User: How does this starting nanobody sit on its target, a DUF2642 domain-containing protein from Aneurinibacillus?

Target: MMQYDKYIGKMIQLTYSDLDGELVCVVGHILYTLKNRAFVFETAEEGRQLIVYNRHVLDIKEVSTPPAFTAPEIAPDNFA

Starting nanobody: QVQLQESGGGLVQPGGSLRLSCAASGLTSSIKAMGWFRQAPGKEREFVAMILTRFDFTDYADSVKGRFTISRDNGKNTVYLQMDSLKPEDTAVYYCAAALEIRGDYDDPDRYDSWGQGTQVTVSS

Computed backbone of the complex, before any changes:
């Protein structure tokens, strides 16, 4: 079980430090974890996909009522 | 429906360098990750490096970090493994692999759908 697997399929508010050291706060969901090193994140507003490294994560909060969000079509391998 | 062809293997002295290439053909737009694995005689196939095709992400086995670099050719379906500071323990058959899905355990060879035939790398004085 990878560090952030428990958030897969959940709408979250993610706060992280980008490569320039600036704080970014964004709503969306984790599509895939990449070992305990990083994850692919998809933003709720524009569906933009990005890599976020675990060491750069500052805070994660679940959002209580995600808008019209559905689980990704492609299931991550380690959900079994 | 994805075919992989490795090249660039050979014999090199310790401390030397080689660059491996892996050309993908067929349904290459469906490839989401590519990796390099290696297998020495009497050993299991082990992870060397991987790269995602649609994100800026790479990773390496601890034994090769700082010496090996995986990269991808823009506009072509070719992945490279630059191997510097080679050691006798790097001697192995090197295999290119491609995956149609992004998987968190990308160092597991069972997660890759297509494989090349392998290219021999021998590091010997």
């Amino acid at each position: 079980m990878m560090q952030y697997d428990k958030y897969i399929g959940k709408m979250i508010q993610l706060t992280y430090s980008d490569l320039d050291g600036e704080l970014v706060c964004v709503v969306g969901h984790i599509l895939y974890t990449l070992k305990n090193r990083a994850f692919v994140f998809e933003t709720a507003e524009e569906g933009r996909q990005l890599i976020v490294y675990n060491r750069h994560v500052l805070d994660i909060k679940e959002v209580s009522t995600p808008p019209a969000f559905t689980a990704p079509e492609i299931a991550p391998d380690n959900f079994a | 429906q994805v075919q992989l062809q490795e090249s660039g293997g050979g014999l090199v002295q310790p401390g030397g360098s080689l660059r491996l290439s892996c050309a993908a053909s067929g349904l290459t737009s469906s490839i989401k990750a590519m990796g390099w694995f290696r297998q020495a005689p009497g050993k299991e196939r082990e992870f060397v490096a991987m790269i995602l095709t649609r994100f800026d992400f790479t990773d390496y086995a601890d034994s090769v970090k700082g010496r090996f670099t995986i990269s991808r050719d823009n506009g072509k379906n070719t992945v490279y493994l630059q191997m510097d500071s080679l050691k006798p323990e790097d001697t192995a058959v090197y295999y290119c692999a491609a995956a149609l899905e992004i998987r968190g355990d990308y160092d597991d060879p069972d997660r890759y759908d297509s494989w090349g035939q392998g290219t021999q790398v021998t590091v010997s004085s």

Expert: All structures and binding outcomes here are predicted, not measured. Numbering runs sequentially along each chain, without an antibody scheme.

The nanobody lies against a mostly beta-strand surface. In CDR2, Leu52 touches target Leu34, Phe55 covers target Val40, Gln49 and Ile51, and Phe57 rests against target Leu34, Arg37, Ala38, Ile51 and Tyr53. Target Arg37 hydrogen-bonds to the binder's Thr58 backbone and forms a salt bridge with its Asp59.

In CDR3, Ile102 meets target Tyr32, and Tyr106 lies against target Leu34 and Lys35. That lysine also makes a backbone hydrogen bond with binder Gly104 and a salt bridge with binder Asp107.

User: What does Leu52Ser + Phe57Trp + Ile102Val + Arg111Leu do?

Expert: It is a far poorer predicted binder, with no reliable placement on the target. Ser52 and Val102 shrink hydrophobic contacts, while Trp57 may crowd the site phenylalanine filled. Any of these could be responsible. The starting sequence remains the working design.

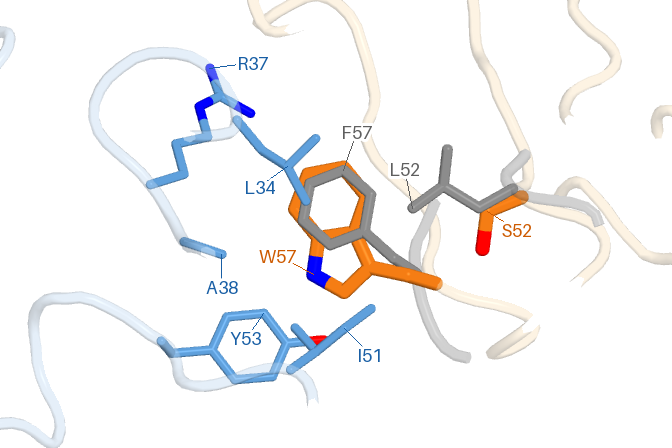
Phe57Trp and Leu52Ser near target Leu34, Ile51 and Tyr53, with old side chains gray, new ones orange and target residues blue. Throughout, dashed lines are the polar contacts of just the one model drawn; the description keeps to bonds found in a majority of the models.

User: And Asp56Pro + Arg103Ser + Gly104Asp?

Expert: This mutant comes out ahead in the prediction and becomes the working design. Binder Asp56 only grazed target Tyr53, whereas Pro56 makes a backbone hydrogen bond to it and leans on target Ile51. Asp104 keeps the backbone link to target Lys35 and adds hydrogen bonds to that residue's backbone and to target Thr33. Ser103 stays marginal, and binder Asp107 loses its packing against the lysine. The added bonds plausibly help, though no replacement is tested alone.

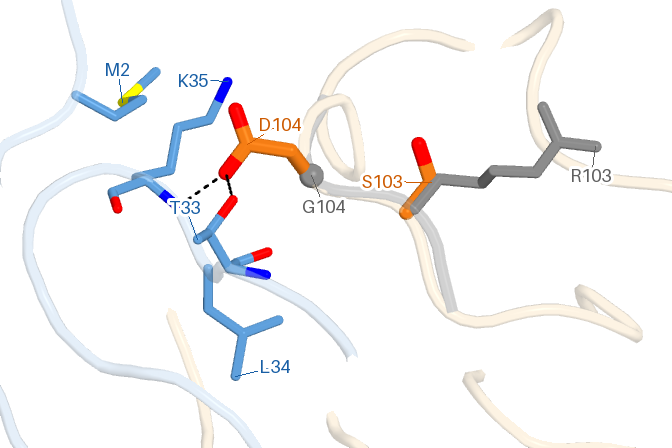
Gly104Asp and Arg103Ser by target Thr33, Leu34 and Lys35, with the old binder laid onto the new pose.

User: What about Lys32Arg + Ala33Thr + Arg111Phe?

Expert: Predicted binding is about the same, so none is kept. Binder residue 32, in CDR1, goes from brushing target Tyr32 to brushing target Gln49, and the other replacements make no lasting contact. Binder Asp104 picks up packing on target Lys35 without evident benefit.

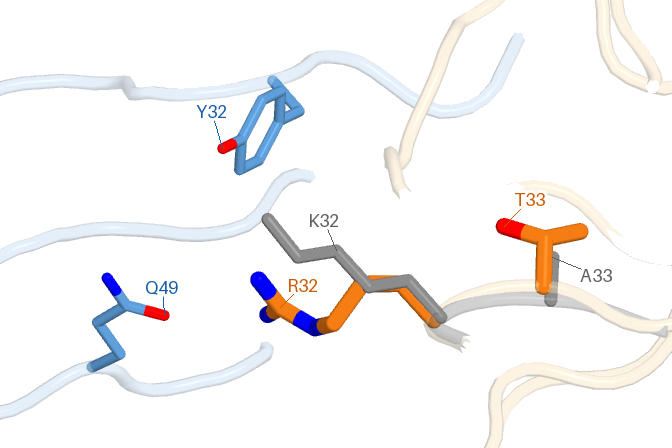
Lys32Arg and Ala33Thr, with target Tyr32 and Gln49.

User: How does Thr53Trp + Asp59Trp + Tyr106Phe fare?

Expert: The modelled interaction gets weaker, and the mutant is dropped. Trp59 lies against target Lys35 and Arg37 but cannot form the salt bridge. Hydrogen bonds from binder Thr58 to target Arg37 and binder Asp104 to target Thr33 also vanish. Phe106 keeps tyrosine's contacts and Trp53 makes none, so the lost polar pairing is the likelier cause.

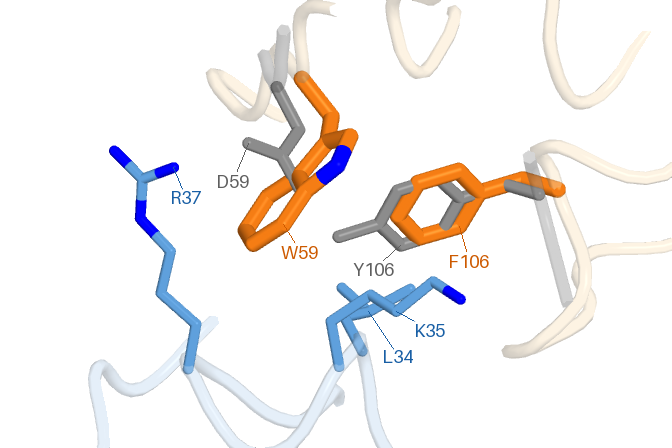
Tyr106Phe and Asp59Trp beside target Leu34, Lys35 and Arg37.

User: And Ser29Gly + Leu52Tyr + Asp59Asn?

Expert: That is a large predicted loss, with no dependable pose. Asn59 lacks the charge that paired with target Arg37, and Tyr52 may be too bulky beside target Leu34. Binder Ser29 had no regular contact to lose. The working design stays.

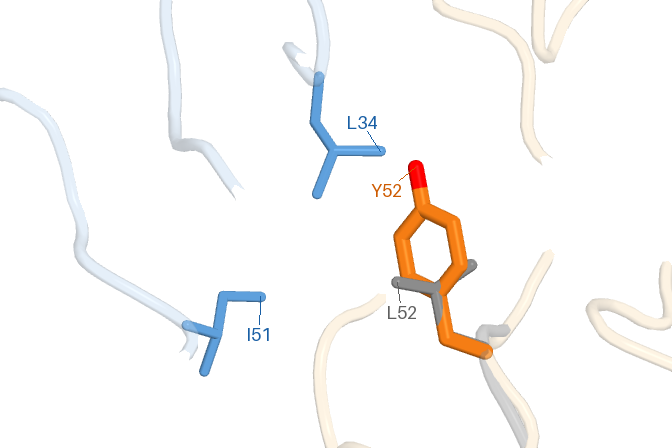
Leu52Tyr near target Leu34 and Ile51, with the mutant laid onto the earlier design's pose.

User: What happens with Ile102Leu + Asp104Gly + Tyr106Glu?

Expert: It falls far behind in the prediction, with no clear docking, and is set aside. Gly104 gives up aspartate's side-chain bonds, but the starting design docked with glycine there. Suspicion therefore falls more on Glu106, which puts a charge where a ring covered target Leu34, or on Leu102, differently branched against target Tyr32.

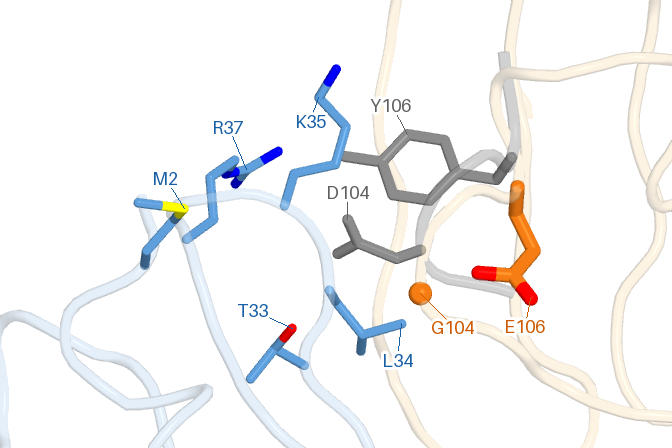
Asp104Gly and Tyr106Glu near target Thr33, Leu34, Lys35 and Arg37.

User: How about Thr28Trp + Leu52Tyr + Phe55His?

Expert: These are predicted to impair binding severely, leaving no trustworthy pose, and are discarded. In the working design, Phe55 covers target Val40, Gln49, Leu50 and Ile51, a mostly greasy patch that polar histidine may suit poorly. Tyr52 again accompanies a collapse, though never alone. Binder Thr28 lay off the interface.

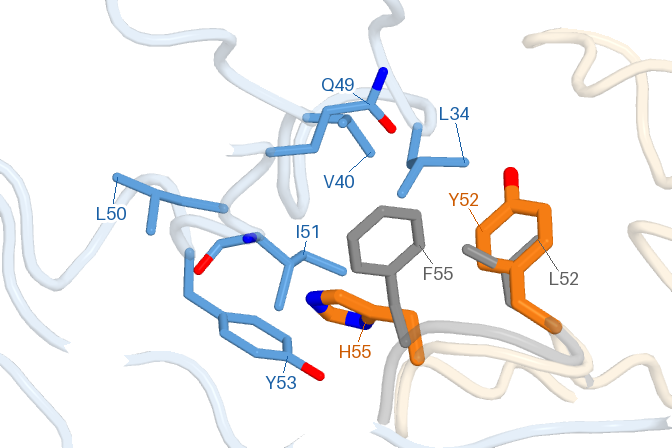
Phe55His and Leu52Tyr near target Leu34, Val40 and Ile51, with the mutant laid onto the earlier design's pose.

User: And Phe57Tyr + Ile102Lys + Asp104Leu + Asp105Asn?

Expert: The modelled interaction gets much weaker, with no settled placement, so nothing carries forward. Tyr57 adds a hydroxyl to a well-packed site, Lys102 brings charge to a hydrophobic contact, and Leu104 has no side-chain hydrogen bonding to offer target Thr33. Binder Asp105 only skimmed target Lys35. The effects cannot be separated.

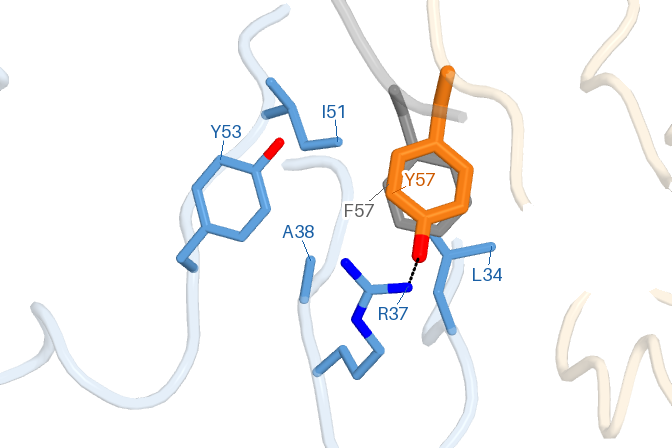
Phe57Tyr among target Leu34, Arg37, Ala38, Ile51 and Tyr53.

User: What does Thr28Ile + Phe55Leu + Asp104Asn + Arg111Phe give?

Expert: It comes out roughly level in the prediction and is not adopted. Leu55 still covers most of the hydrophobic patch, missing target Leu50, and binder Leu52 slips off target Leu34. Asn104 preserves the hydrogen bonds to target Thr33 and Lys35 and reaches target Met2, suggesting that hydrogen bonding matters more here than charge. Ile28 and Phe111 stay clear of the target.

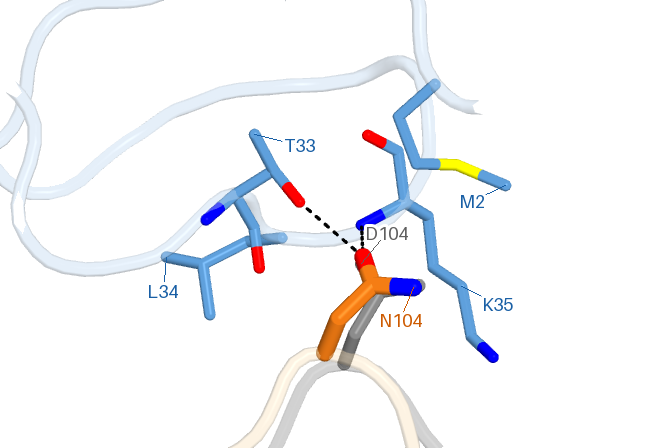
Asp104Asn with target Met2, Thr33, Leu34 and Lys35.

User: And Phe55Leu + Pro56Glu + Glu101Ile?

Expert: This is a poorer predicted binder, so the working design stands. Leu55 keeps all of phenylalanine's partners. Glu56 retains the backbone bond to target Tyr53 but leaves target Ile51, Ile101 loses a faint touch on target Tyr32, and binder Leu52 again leaves target Leu34. Since Leu55 was tolerated before, losing proline's packing or rigidity is a reasonable suspect.

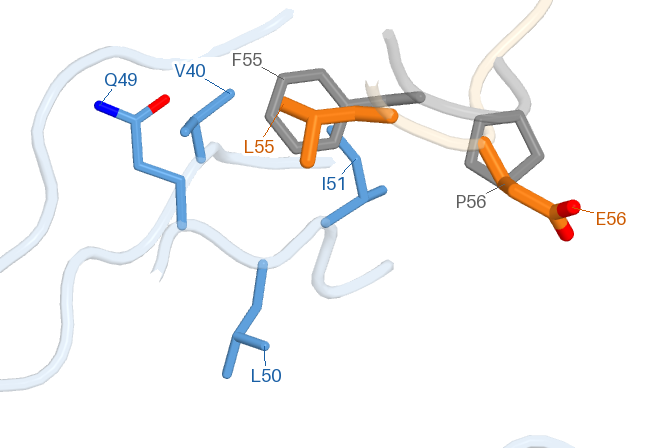
Phe55Leu and Pro56Glu by target Val40, Gln49, Leu50 and Ile51.

User: What of Thr53Gln + Phe57Ile + Asp105Trp?

Expert: Predicted binding drops sharply, no convincing pose emerges, and the mutant is dropped. Binder residues 53 and 105 had little or no contact, which points toward Ile57: it probably cannot span target Leu34 to Tyr53 as the flat ring did. Bulky Trp105 could also interfere.

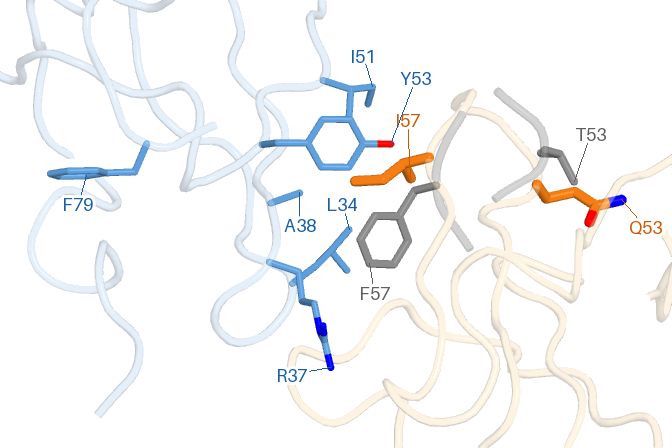
Phe57Ile and Thr53Gln, with target residues including Leu34, Ile51 and Tyr53.

User: How about Thr28Val + Met34Val + Arg54Lys + Pro109Glu?

Expert: The prediction shows essentially no change, and the working design is retained. None of these binder positions holds the target before or after, which fits their tolerance.

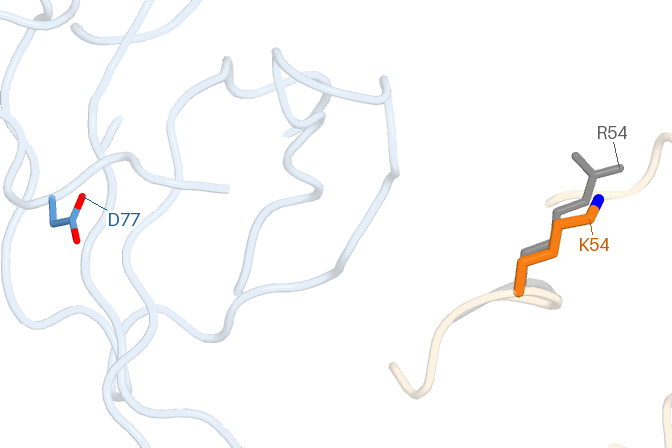
Arg54Lys, with target Asp77.

User: And Ile31Met + Phe57Tyr + Ile102Arg + Tyr106Asn?

Expert: It is a much poorer predicted binder, without a credible pose, and is not kept. Binder Ile31 made no steady contact, but the other replacements all make packing residues more polar. Tyr57 faces the patch around target Ile51, Arg102 replaces the hydrophobic partner of target Tyr32, and Asn106 removes the ring over target Leu34 and Lys35. Any could contribute.

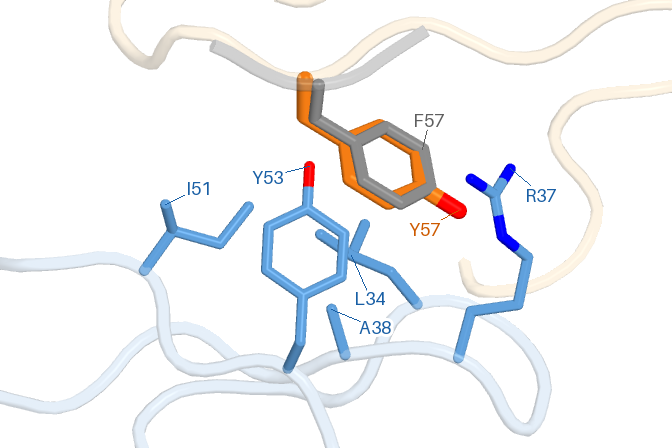
Phe57Tyr against target Leu34, Arg37, Ala38, Ile51 and Tyr53.

User: What happens with Ile31Arg + Phe55Ala + Ser103Asp + Asp104Asn?

Expert: A large predicted loss follows, the placement becomes uncertain, and the working design stays. Asn104 was tolerated earlier, whereas Ala55 strips away most of the side chain covering target Val40 and Ile51. That seems the likeliest cause, though the new charges at binder positions 31 and 103 may contribute.

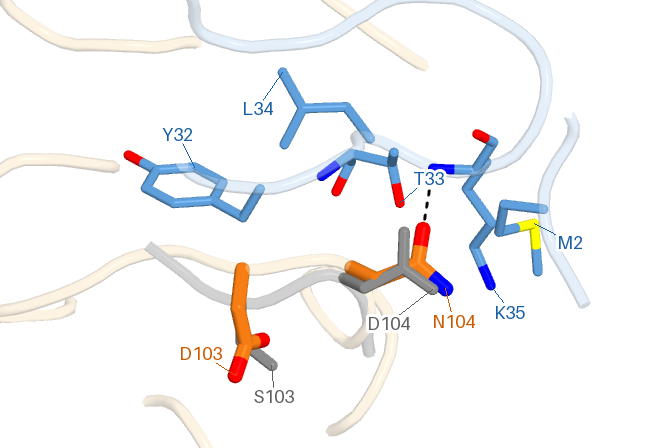
Asp104Asn and Ser103Asp near target Tyr32, Thr33, Leu34 and Lys35.

User: And Thr28Val + Met34Val + Phe55Val + Asp110Asn?

Expert: This mutant comes out behind in the prediction and is set aside. Val55 no longer reaches target Val40, and binder Pro56 loses its backbone bond to target Tyr53. The first two replacements were tolerated before and Asn110 makes no contact, so valine is probably too short.

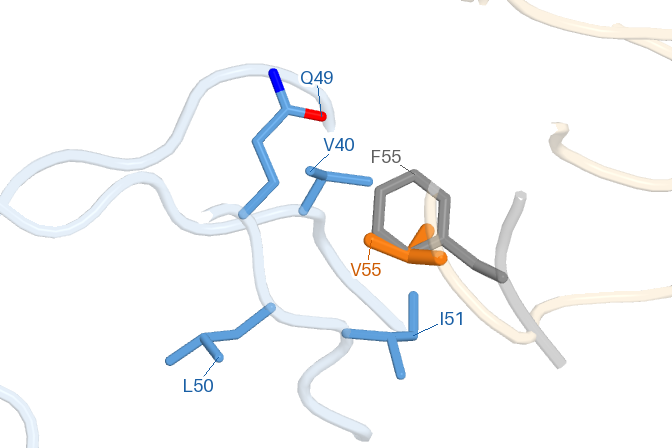
Phe55Val by target Val40, Gln49, Leu50 and Ile51.

User: What does Thr28Leu + Ile31Tyr + Asp59Glu + Glu101Thr do?

Expert: It is predicted to improve binding and becomes the working design. The longer Glu59 keeps the salt bridge with target Arg37, while Leu28, Tyr31 and Thr101 have no steady contact. Elsewhere, binder Ser103 gains a hydrogen bond to the target's Thr33 backbone, and binder Asp104 reaches target Met2 but nears the like-charged Asp5. Binder Leu52 and Pro56 lose their contacts. With such mixed changes, the contacts do not clearly explain the gain.

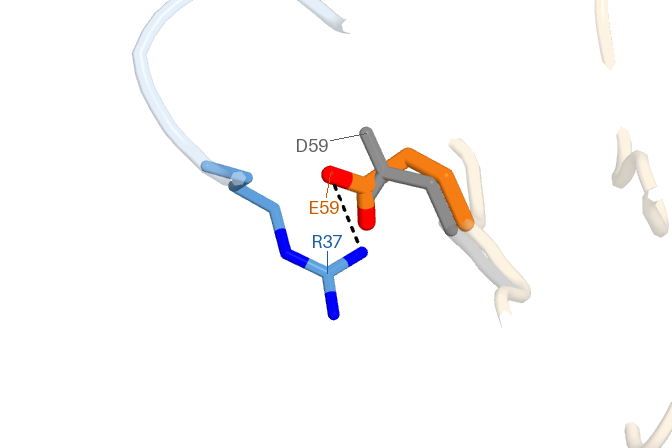
Asp59Glu with target Arg37.

User: Which design is best overall?

Expert: That last mutant, which carries Thr28Leu + Ile31Tyr + Asp56Pro + Asp59Glu + Glu101Thr + Arg103Ser + Gly104Asp. It is a far better predicted binder than the start, though its modelled interface is only moderately confident.

Final nanobody: QVQLQESGGGLVQPGGSLRLSCAASGLLSSYKAMGWFRQAPGKEREFVAMILTRFPFTEYADSVKGRFTISRDNGKNTVYLQMDSLKPEDTAVYYCAAALTISDDYDDPDRYDSWGQGTQVTVSS

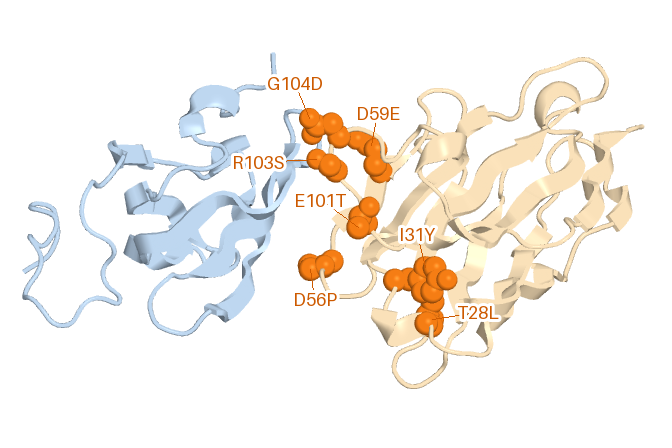
The whole final complex, with the target pale blue, the binder pale orange and side chains that differ from the start as orange spheres.

User: So what does this target want from a binder?

Expert: The predictions favor hydrophobic cover flanked by polar anchors. In CDR2, that means a large hydrophobe at 55, phenylalanine or possibly leucine, over target Val40 and Ile51. It also means phenylalanine at 57 across target Leu34 and Tyr53, and an acid at 59 for target Arg37. In CDR3, they favor isoleucine at 102 against target Tyr32, aspartate or asparagine at 104 bonding to target Thr33 and Lys35, and an aromatic ring at 106. Binder Asp107 pairs with target Lys35 but is never varied.

Avoid small or polar side chains at 55, loss of the charge at 59, and polar replacements for the ring at 106. Every mutant altering binder Leu52, Phe57 or Ile102 is a large predicted loss, so these are best left alone, although those replacements always come with others.